The binder covered a largely hydrophobic surface on a 3'-5' exonuclease from Acinetobacter baumannii. Beta strands rich in alanine and methionine formed its floor, with tyrosines, leucines and a lysine in the surrounding loops. All structures and binding outcomes described here were computed, not measured.

Target sequence: YEYDIPFAKRYLIDKGLIPAEGDEELTMLAFAIATLYHEGEEFGTGPILMISYADGSEARVITWKKIDLPYVDVVSTEKEMIKRFLRVVREKDPDVLITYNGDNFDFAYLKKRSEELGIKFTLGRDGSEPKIQRMGDRFAVEVKGRIHFDLY

Starting binder sequence: NDVKDNIKKIIDDFFDAKDKFQKDLKKAKDNGDADDAFEKFEKKFEKFVDEFAKEFKKADDDEEQLFVIALLNKLKVAYYAFNLKFRIFKLR

Computed backbone of the complex, before any changes:
Amino acid sequence: YEYDIPFAKRYLIDKGLIPAEGDEELTMLAFAIATLYHEGEEFGTGPILMISYADGSEARVITWKKIDLPYVDVVSTEKEMIKRFLRVVREKDPDVLITYNGDNFDFAYLKKRSEELGIKFTLGRDGSEPKIQRMGDRFAVEVKGRIHFDLY
Amino acid sequence: NDVKDNIKKIIDDFFDAKDKFQKDLKKAKDNGDADDAFEKFEKKFEKFVDEFAKEFKKADDDEEQLFVIALLNKLKVAYYAFNLKFRIFKLR
């Protein structure tokens, strides 16, 4: 990914989507969860198996399942997995969080699992939890101090 | 076994598609060339996800299932991060 960034950055500058001079490149973090949830089950009752993330220079998976792969970080419990993910977000401090259908799934599922496990799911730059808001017939998720970009 | 061997081939094909995409971007002279390169790569990624789903259904045990899920989940987020750069590229 990194060795292609100069071409993409140049193109974005030429299109006027980011400034050419004195600019701060926006940092980003994509994430996703893996669950065995099926329609017809009560939402958030099964554990999250894995949380994956990517920032353009690396892509990794956090899980409490035993998997011997170089990009997998194994932790002891689902609770420790969520805590590890929160630490990753704090340390990388992304300007943009990227999800696919996270407005309707990933954030709500993570919030529900965190509540059951006794964790505050604090993604905001101010230490706040994500706000899931009803916007007509859809949901939108706000993370304080960051941009949530849902690719859906 | 067959699932792991098939996953290896699917990954090799996807890296070939990624290399092709990078070459196409280096050669791109305008937004139309760049859009075409992204569209071709997106279709390859969609096929890649479908092929992974087929291998998950073939997996005989929990270890194979976990291997397929972990790798797919990693590659999805890598693609999502890359996809945002493309969408920013298309915004005015």

The starting design was a 92-residue minibinder that laid its third helix across these strands, with smaller contacts from its first helix and its C-terminal loop. Each variant carried one mutation in the binder and was compared with the running best, initially the starting design.

The first mutation was aspartate 62 to glutamate, in the third helix, where the aspartate had no steady contact with the target. This variant was predicted to bind the target far better and became the running best. Glu62 formed a salt bridge with target Lys65, probably because the extra methylene brought its carboxylate within reach. The binder also shifted: its Phe45 and Glu46 met target Tyr100 and its Tyr80 reached target Ala30, while its Leu71 left target Tyr71.

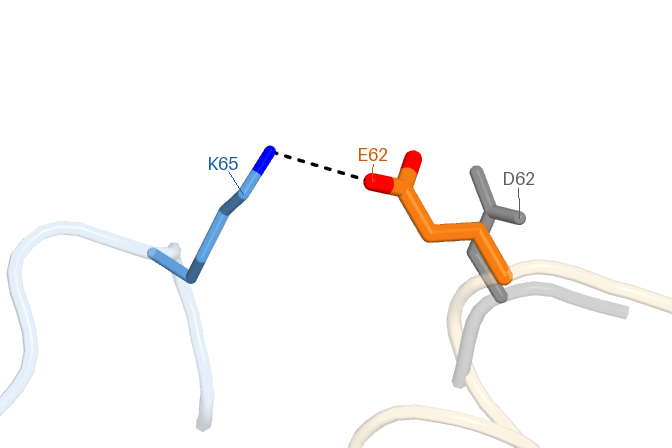
Aspartate 62 to glutamate beside target Lys65, with the old side chain in gray, the new one in orange and target residues in blue. Throughout, dashed lines are the polar contacts of just the one model drawn; the text follows the consensus of the predictions, so the two can differ.

Tyrosine 80 to tryptophan enlarged a third-helix ring that lay against target Ala30, Tyr100 and Leu151. Against the target, the variant was predicted to perform worse than the running best. The tryptophan kept Tyr100 and Leu151 but traded Ala30 for Ala32. The binder moved, its Phe45 and Glu46 losing target Tyr100 and its Asn83 losing target Leu151, which suggested that the larger ring fitted only by displacing its neighbors.

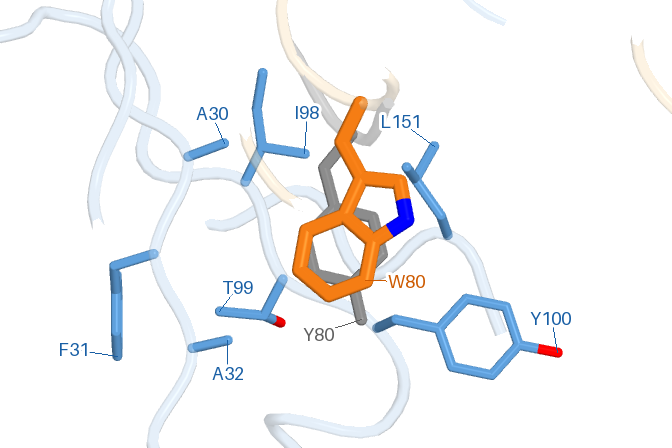
Tyrosine 80 to tryptophan among target Ala30, Ala32, Tyr100 and Leu151.

Lysine 74 to isoleucine replaced a mid-helix side chain that rested on target Ala59 and Tyr71. With isoleucine in place, the binder appeared in the prediction to underperform the running best. Ile74 touched target Val61 instead, and the shifted binder lost the contacts of its Phe45 and Glu46. Lysine's long, flexible hydrocarbon stem may have suited the tyrosine ring better than a short, branched side chain could.

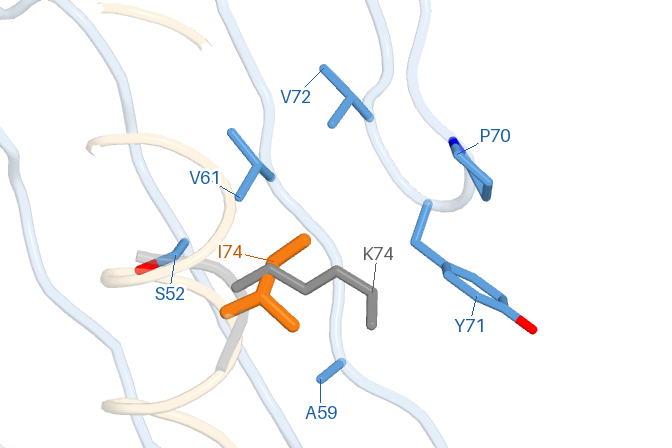
Lysine 74 to isoleucine near target Ala59, Val61 and Tyr71.

Isoleucine 88 to asparagine altered the C-terminal loop, where the isoleucine leaned on target Leu12. Predicted binding under this mutation was impaired. Asn88 found no steady partner, and as the binder shifted, its Tyr80 left target Ala30 and its Phe45 and Glu46 left target Tyr100. A polar amide may have settled the loop differently, though the contacts did not establish a cause.

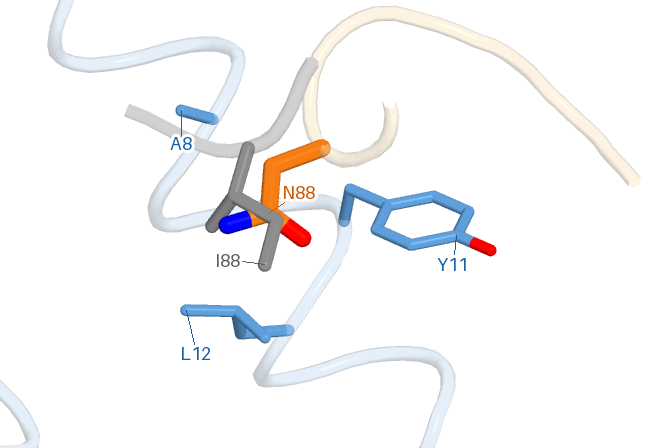
Isoleucine 88 to asparagine near target Ala8, Tyr11 and Leu12, with the old binder laid onto the new pose.

Lysine 85 to leucine changed a residue at the end of the third helix that lay against target Met28. The variant was predicted to bind the target far worse. It could not be placed reliably on the target, so no new contacts could be read. Leucine ordinarily suits a methionine neighbor, so lysine's reach or charge may have mattered here.

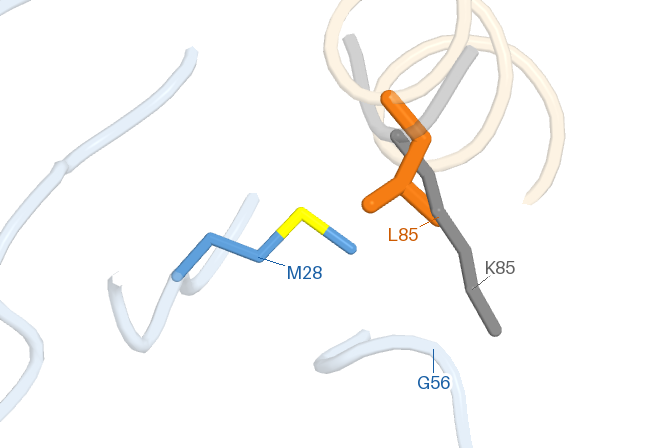
Lysine 85 to leucine near target Met28 and Gly56.

Arginine 87 to proline came just past that helix, where the arginine touched target Leu12 and Phe149. Against the target, the variant was computed to perform far worse than the running best, and its position on the target was also uncertain. Proline removes a long side chain and the backbone NH while restricting the chain's geometry, and any of these could have disturbed the exit from the helix.

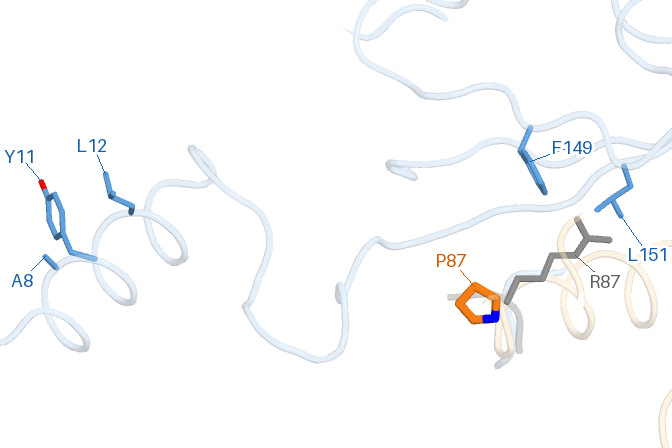
Arginine 87 to proline near target Leu12, Phe149 and Leu151.

Leucine 91 to valine shortened a residue near the binder's C terminus that touched target Phe7. With valine in place, the modelled binder appeared to match the running best, which was retained. Val91 made no steady contact, so the leucine's contact had probably contributed little.

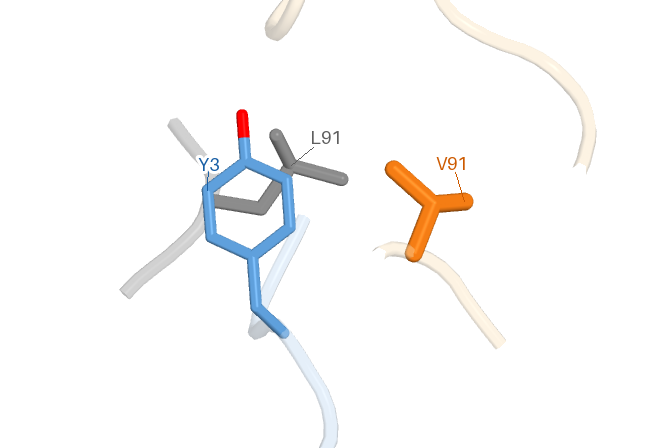
Leucine 91 to valine near target Tyr3, with the old binder laid onto the new pose.

Glutamate 62 to tryptophan replaced the salt-bridge partner of target Lys65. Predicted binding under this mutation was severely impaired. The indole only grazed target Leu36, Leu49 and Lys65, and the binder shifted, drawing its Phe45 and Glu46 off target Tyr100. The bulky neutral ring apparently gave up a charge pair without finding a snug site in return.

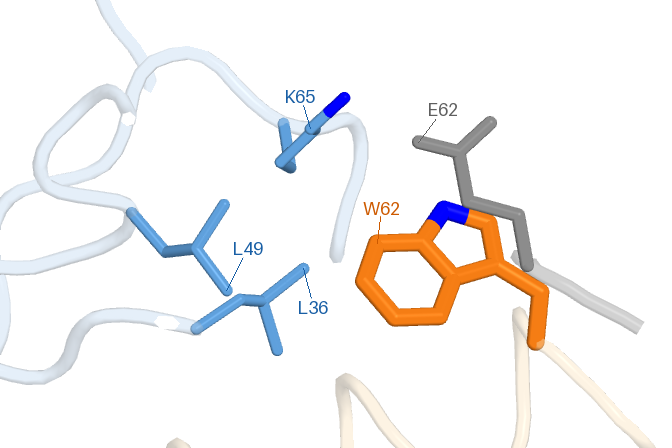
Glutamate 62 to tryptophan near target Leu36, Leu49 and Lys65.

Alanine 81 to valine enlarged a small third-helix residue that faced target Ala54. The variant was predicted to bind the target better and became the running best, carrying Glu62 with it. Val81 touched both Ala54 and Asp55, plausibly filling space that alanine had left empty. The binder resettled, bringing its Leu66 onto target Met50 and its Leu71 onto target Tyr71, while its Arg87 left target Phe149. Binder Phe45 and Glu46 lost target Tyr100 here too, so those contacts seemed dispensable.

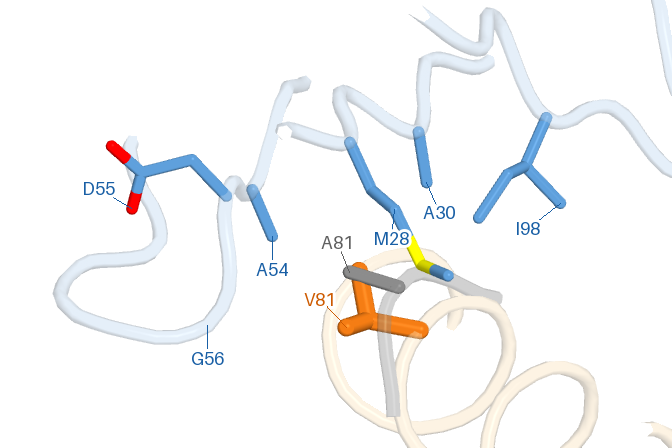
Alanine 81 to valine near target Met28, Ala30, Ala54 and Asp55.

Isoleucine 11 to leucine changed a first-helix residue with no steady target contact. Against the target, the variant was predicted to perform on par with the running best and was not kept. Leu11 made no contact either, although the binder moved and its Ile88 met target Leu12. Exchanging similar side chains away from the interface apparently mattered little.

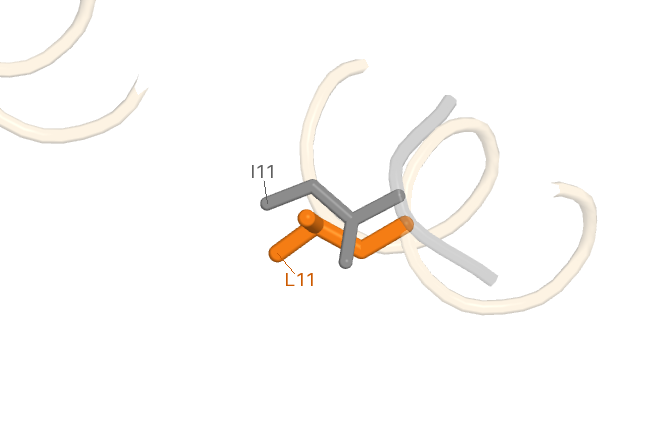
Isoleucine 11 to leucine, with no target residue close enough to be drawn.

Valine 77 to threonine lay at the center of the interface, where the valine nestled against target Ala30, Phe31, Ala32, Ser52, Tyr53 and Ala54. With threonine in place, the binder appeared in the prediction to match the running best, and valine stayed. Thr77 kept all of those neighbors except Ala54. The two side chains have nearly the same shape, so fit probably counted for more than strict hydrophobicity.

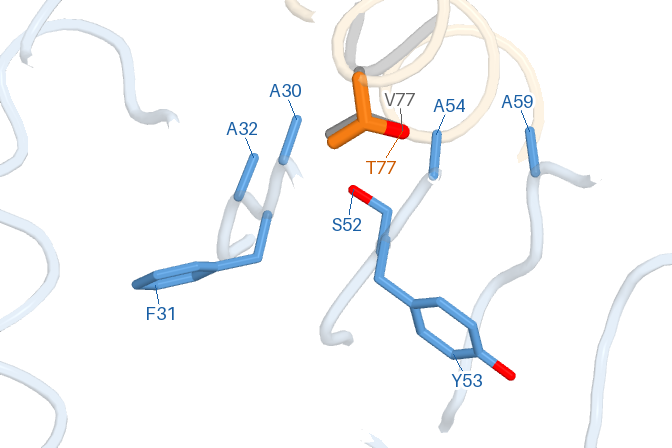
Valine 77 to threonine against target Ala30, Phe31, Ala32, Ser52, Tyr53 and Ala54.

Valine 81 to isoleucine added a carbon to the residue touching target Ala54 and Asp55. Predicted binding under this mutation was preserved, and the running best was unchanged. Ile81 kept both contacts and also reached target Met28, Leu29 and Ala30. The site had room for it, but valine seemed to have captured most of the benefit of filling that space.

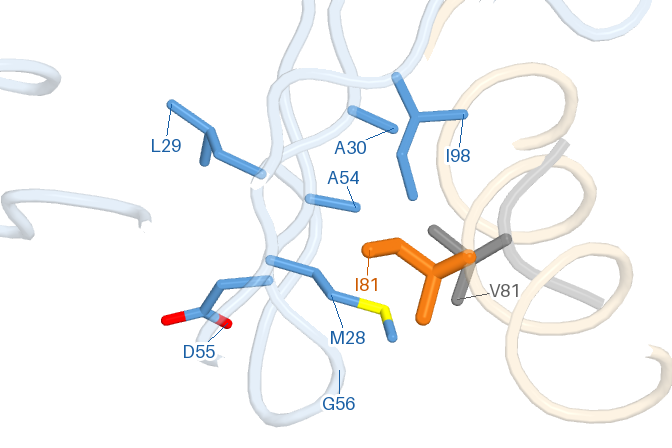
Valine 81 to isoleucine among target Met28, Leu29, Ala30, Ala54 and Asp55.

Tyrosine 80 to aspartate removed the ring lying against target Ala30, Tyr100 and Leu151. The variant was predicted to bind the target worse. Asp80 retained only Leu151, and the binder shifted so that its Lys76 met target Tyr100. A short, charged side chain probably covered this nonpolar patch poorly. Taken with the tryptophan result, this suggested that tyrosine was about the size the site accommodated.

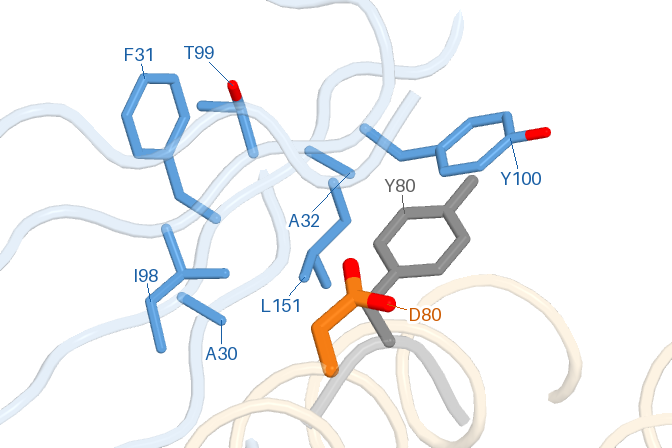
Tyrosine 80 to aspartate among target Ala30, Ala32, Tyr100 and Leu151.

Glutamate 62 to phenylalanine again replaced the acid paired with target Lys65. Against the target, the variant was computed to perform worse than the running best. Phe62 lay against the lysine, and binder Ile88 gained target Leu12 and Met28, but these contacts apparently did not make up for the salt bridge. The results at position 62 pointed to a need for both negative charge and sufficient length.

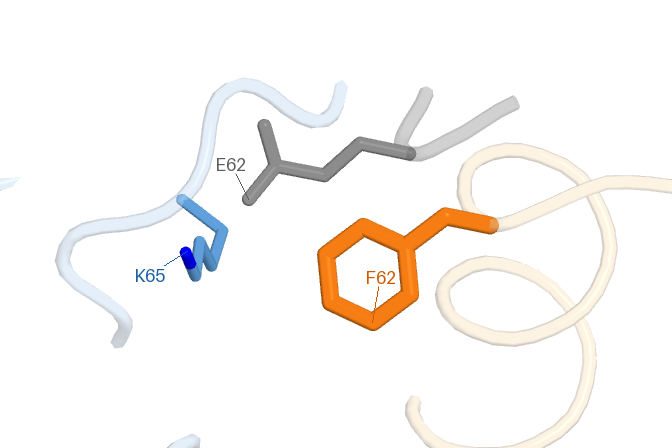
Glutamate 62 to phenylalanine beside target Lys65.

Isoleucine 69 to glutamine made a third-helix residue resting on target Met50 polar. With glutamine in place, the modelled binder appeared to match the running best, and the mutation was not kept. Gln69 held on to Met50 and also reached target Ala34, its methylene groups perhaps standing in for the isoleucine.

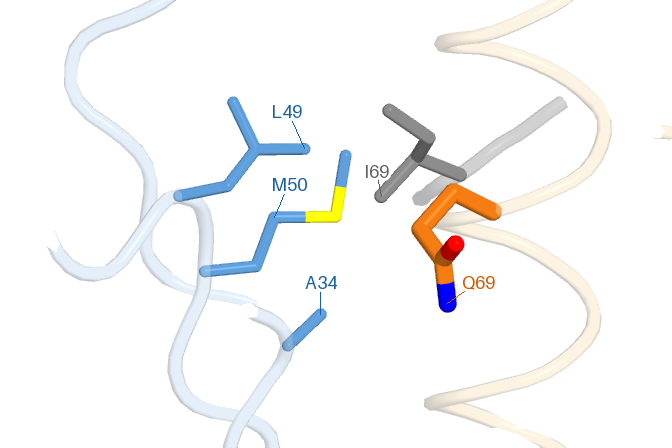
Isoleucine 69 to glutamine near target Ala34, Leu49 and Met50.

Isoleucine 69 to valine trimmed the same side chain on target Met50. Predicted binding under this mutation was preserved, and isoleucine was retained. Val69 still touched Met50, so the position seemed to tolerate modest changes in size as well as polarity.

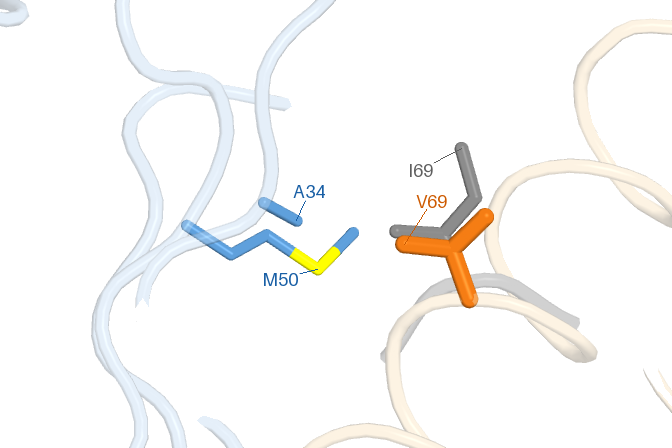
Isoleucine 69 to valine near target Ala34 and Met50.

Phenylalanine 89 to leucine changed a C-terminal loop residue that had no steady target contact. The variant was predicted to bind the target about as well and was not carried forward. Leu89 touched target Ala8, and binder Ile88 met target Leu12. As at position 91, small hydrophobic contacts at this edge seemed to count for little.

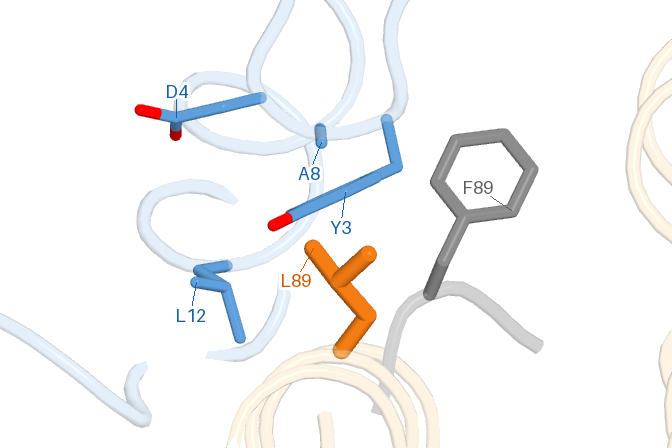
Phenylalanine 89 to leucine near target Tyr3, Asp4, Ala8 and Leu12.

Isoleucine 88 to proline changed the neighboring loop residue, which in the running best touched target Ile5. Against the target, the variant was predicted to perform better than the running best and replaced it. Pro88 had no steady target contact, just as Asn88 had had none, so contacts did not explain the difference. Proline may have held the loop in a useful shape that asparagine did not favor, although the two were tested in different backgrounds.

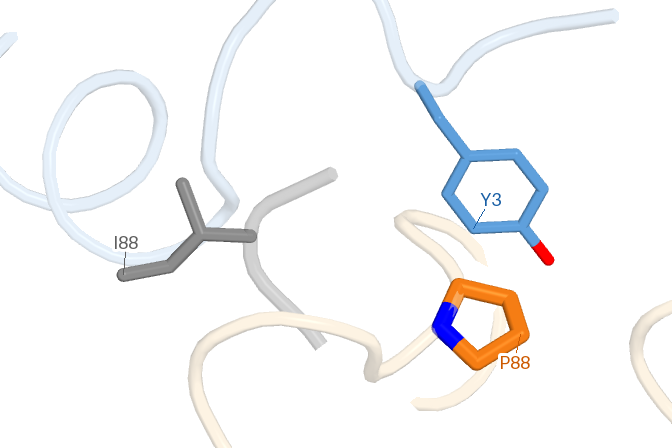
Isoleucine 88 to proline near target Tyr3, with the old binder laid onto the new pose.

The best design overall combined aspartate 62 to glutamate, alanine 81 to valine and isoleucine 88 to proline. It was predicted to bind far better than the starting design, and its interface was modelled with confidence.

Final binder sequence: NDVKDNIKKIIDDFFDAKDKFQKDLKKAKDNGDADDAFEKFEKKFEKFVDEFAKEFKKADDEEEQLFVIALLNKLKVAYYVFNLKFRPFKLR

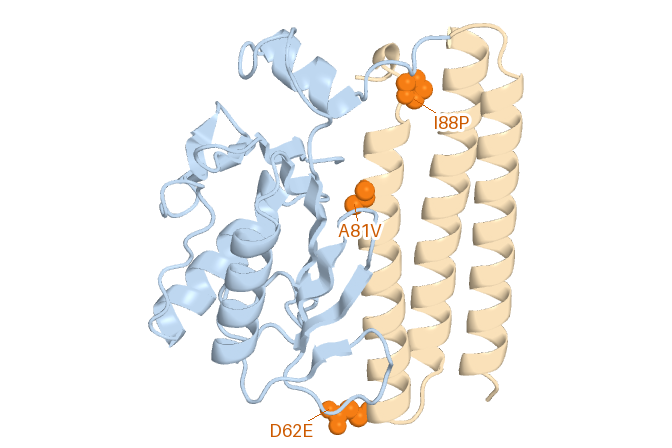
The whole final complex, with the target in pale blue, the binder in pale orange and the side chains that differ from the start as orange spheres.

For this target, the predictions favored a helix fitted closely across the strands, with an acid long enough to pair with target Lys65, supplied by binder Glu62. At the center they favored compact, branched side chains: valine or threonine at binder position 77, over target Ala30, Ala32 and Ser52, and valine or isoleucine at 81, against target Ala54 and Asp55. They preferred tyrosine at binder position 80, beside target Tyr100 and Leu151, and lysine at 74 and 85, along target Tyr71 and Met28 respectively. Binder Asn73, hydrogen-bonded to target Ser52 through a backbone group, and binder Leu84, among target Phe7, Ala8, Met28, Ile98 and Phe149, also belonged to the final interface but were never varied.

In the binder's C-terminal loop, the predictions favored arginine at 87 and proline at 88, while positions 11, 69, 89 and 91 tolerated the substitutions tried. They disfavored aromatic rings or the shorter aspartate at 62, tryptophan or aspartate at 80, branched hydrophobic replacements for the lysines at 74 and 85, proline at 87 and asparagine at 88. Extra hydrophobic contact alone was no reliable route to better predicted binding.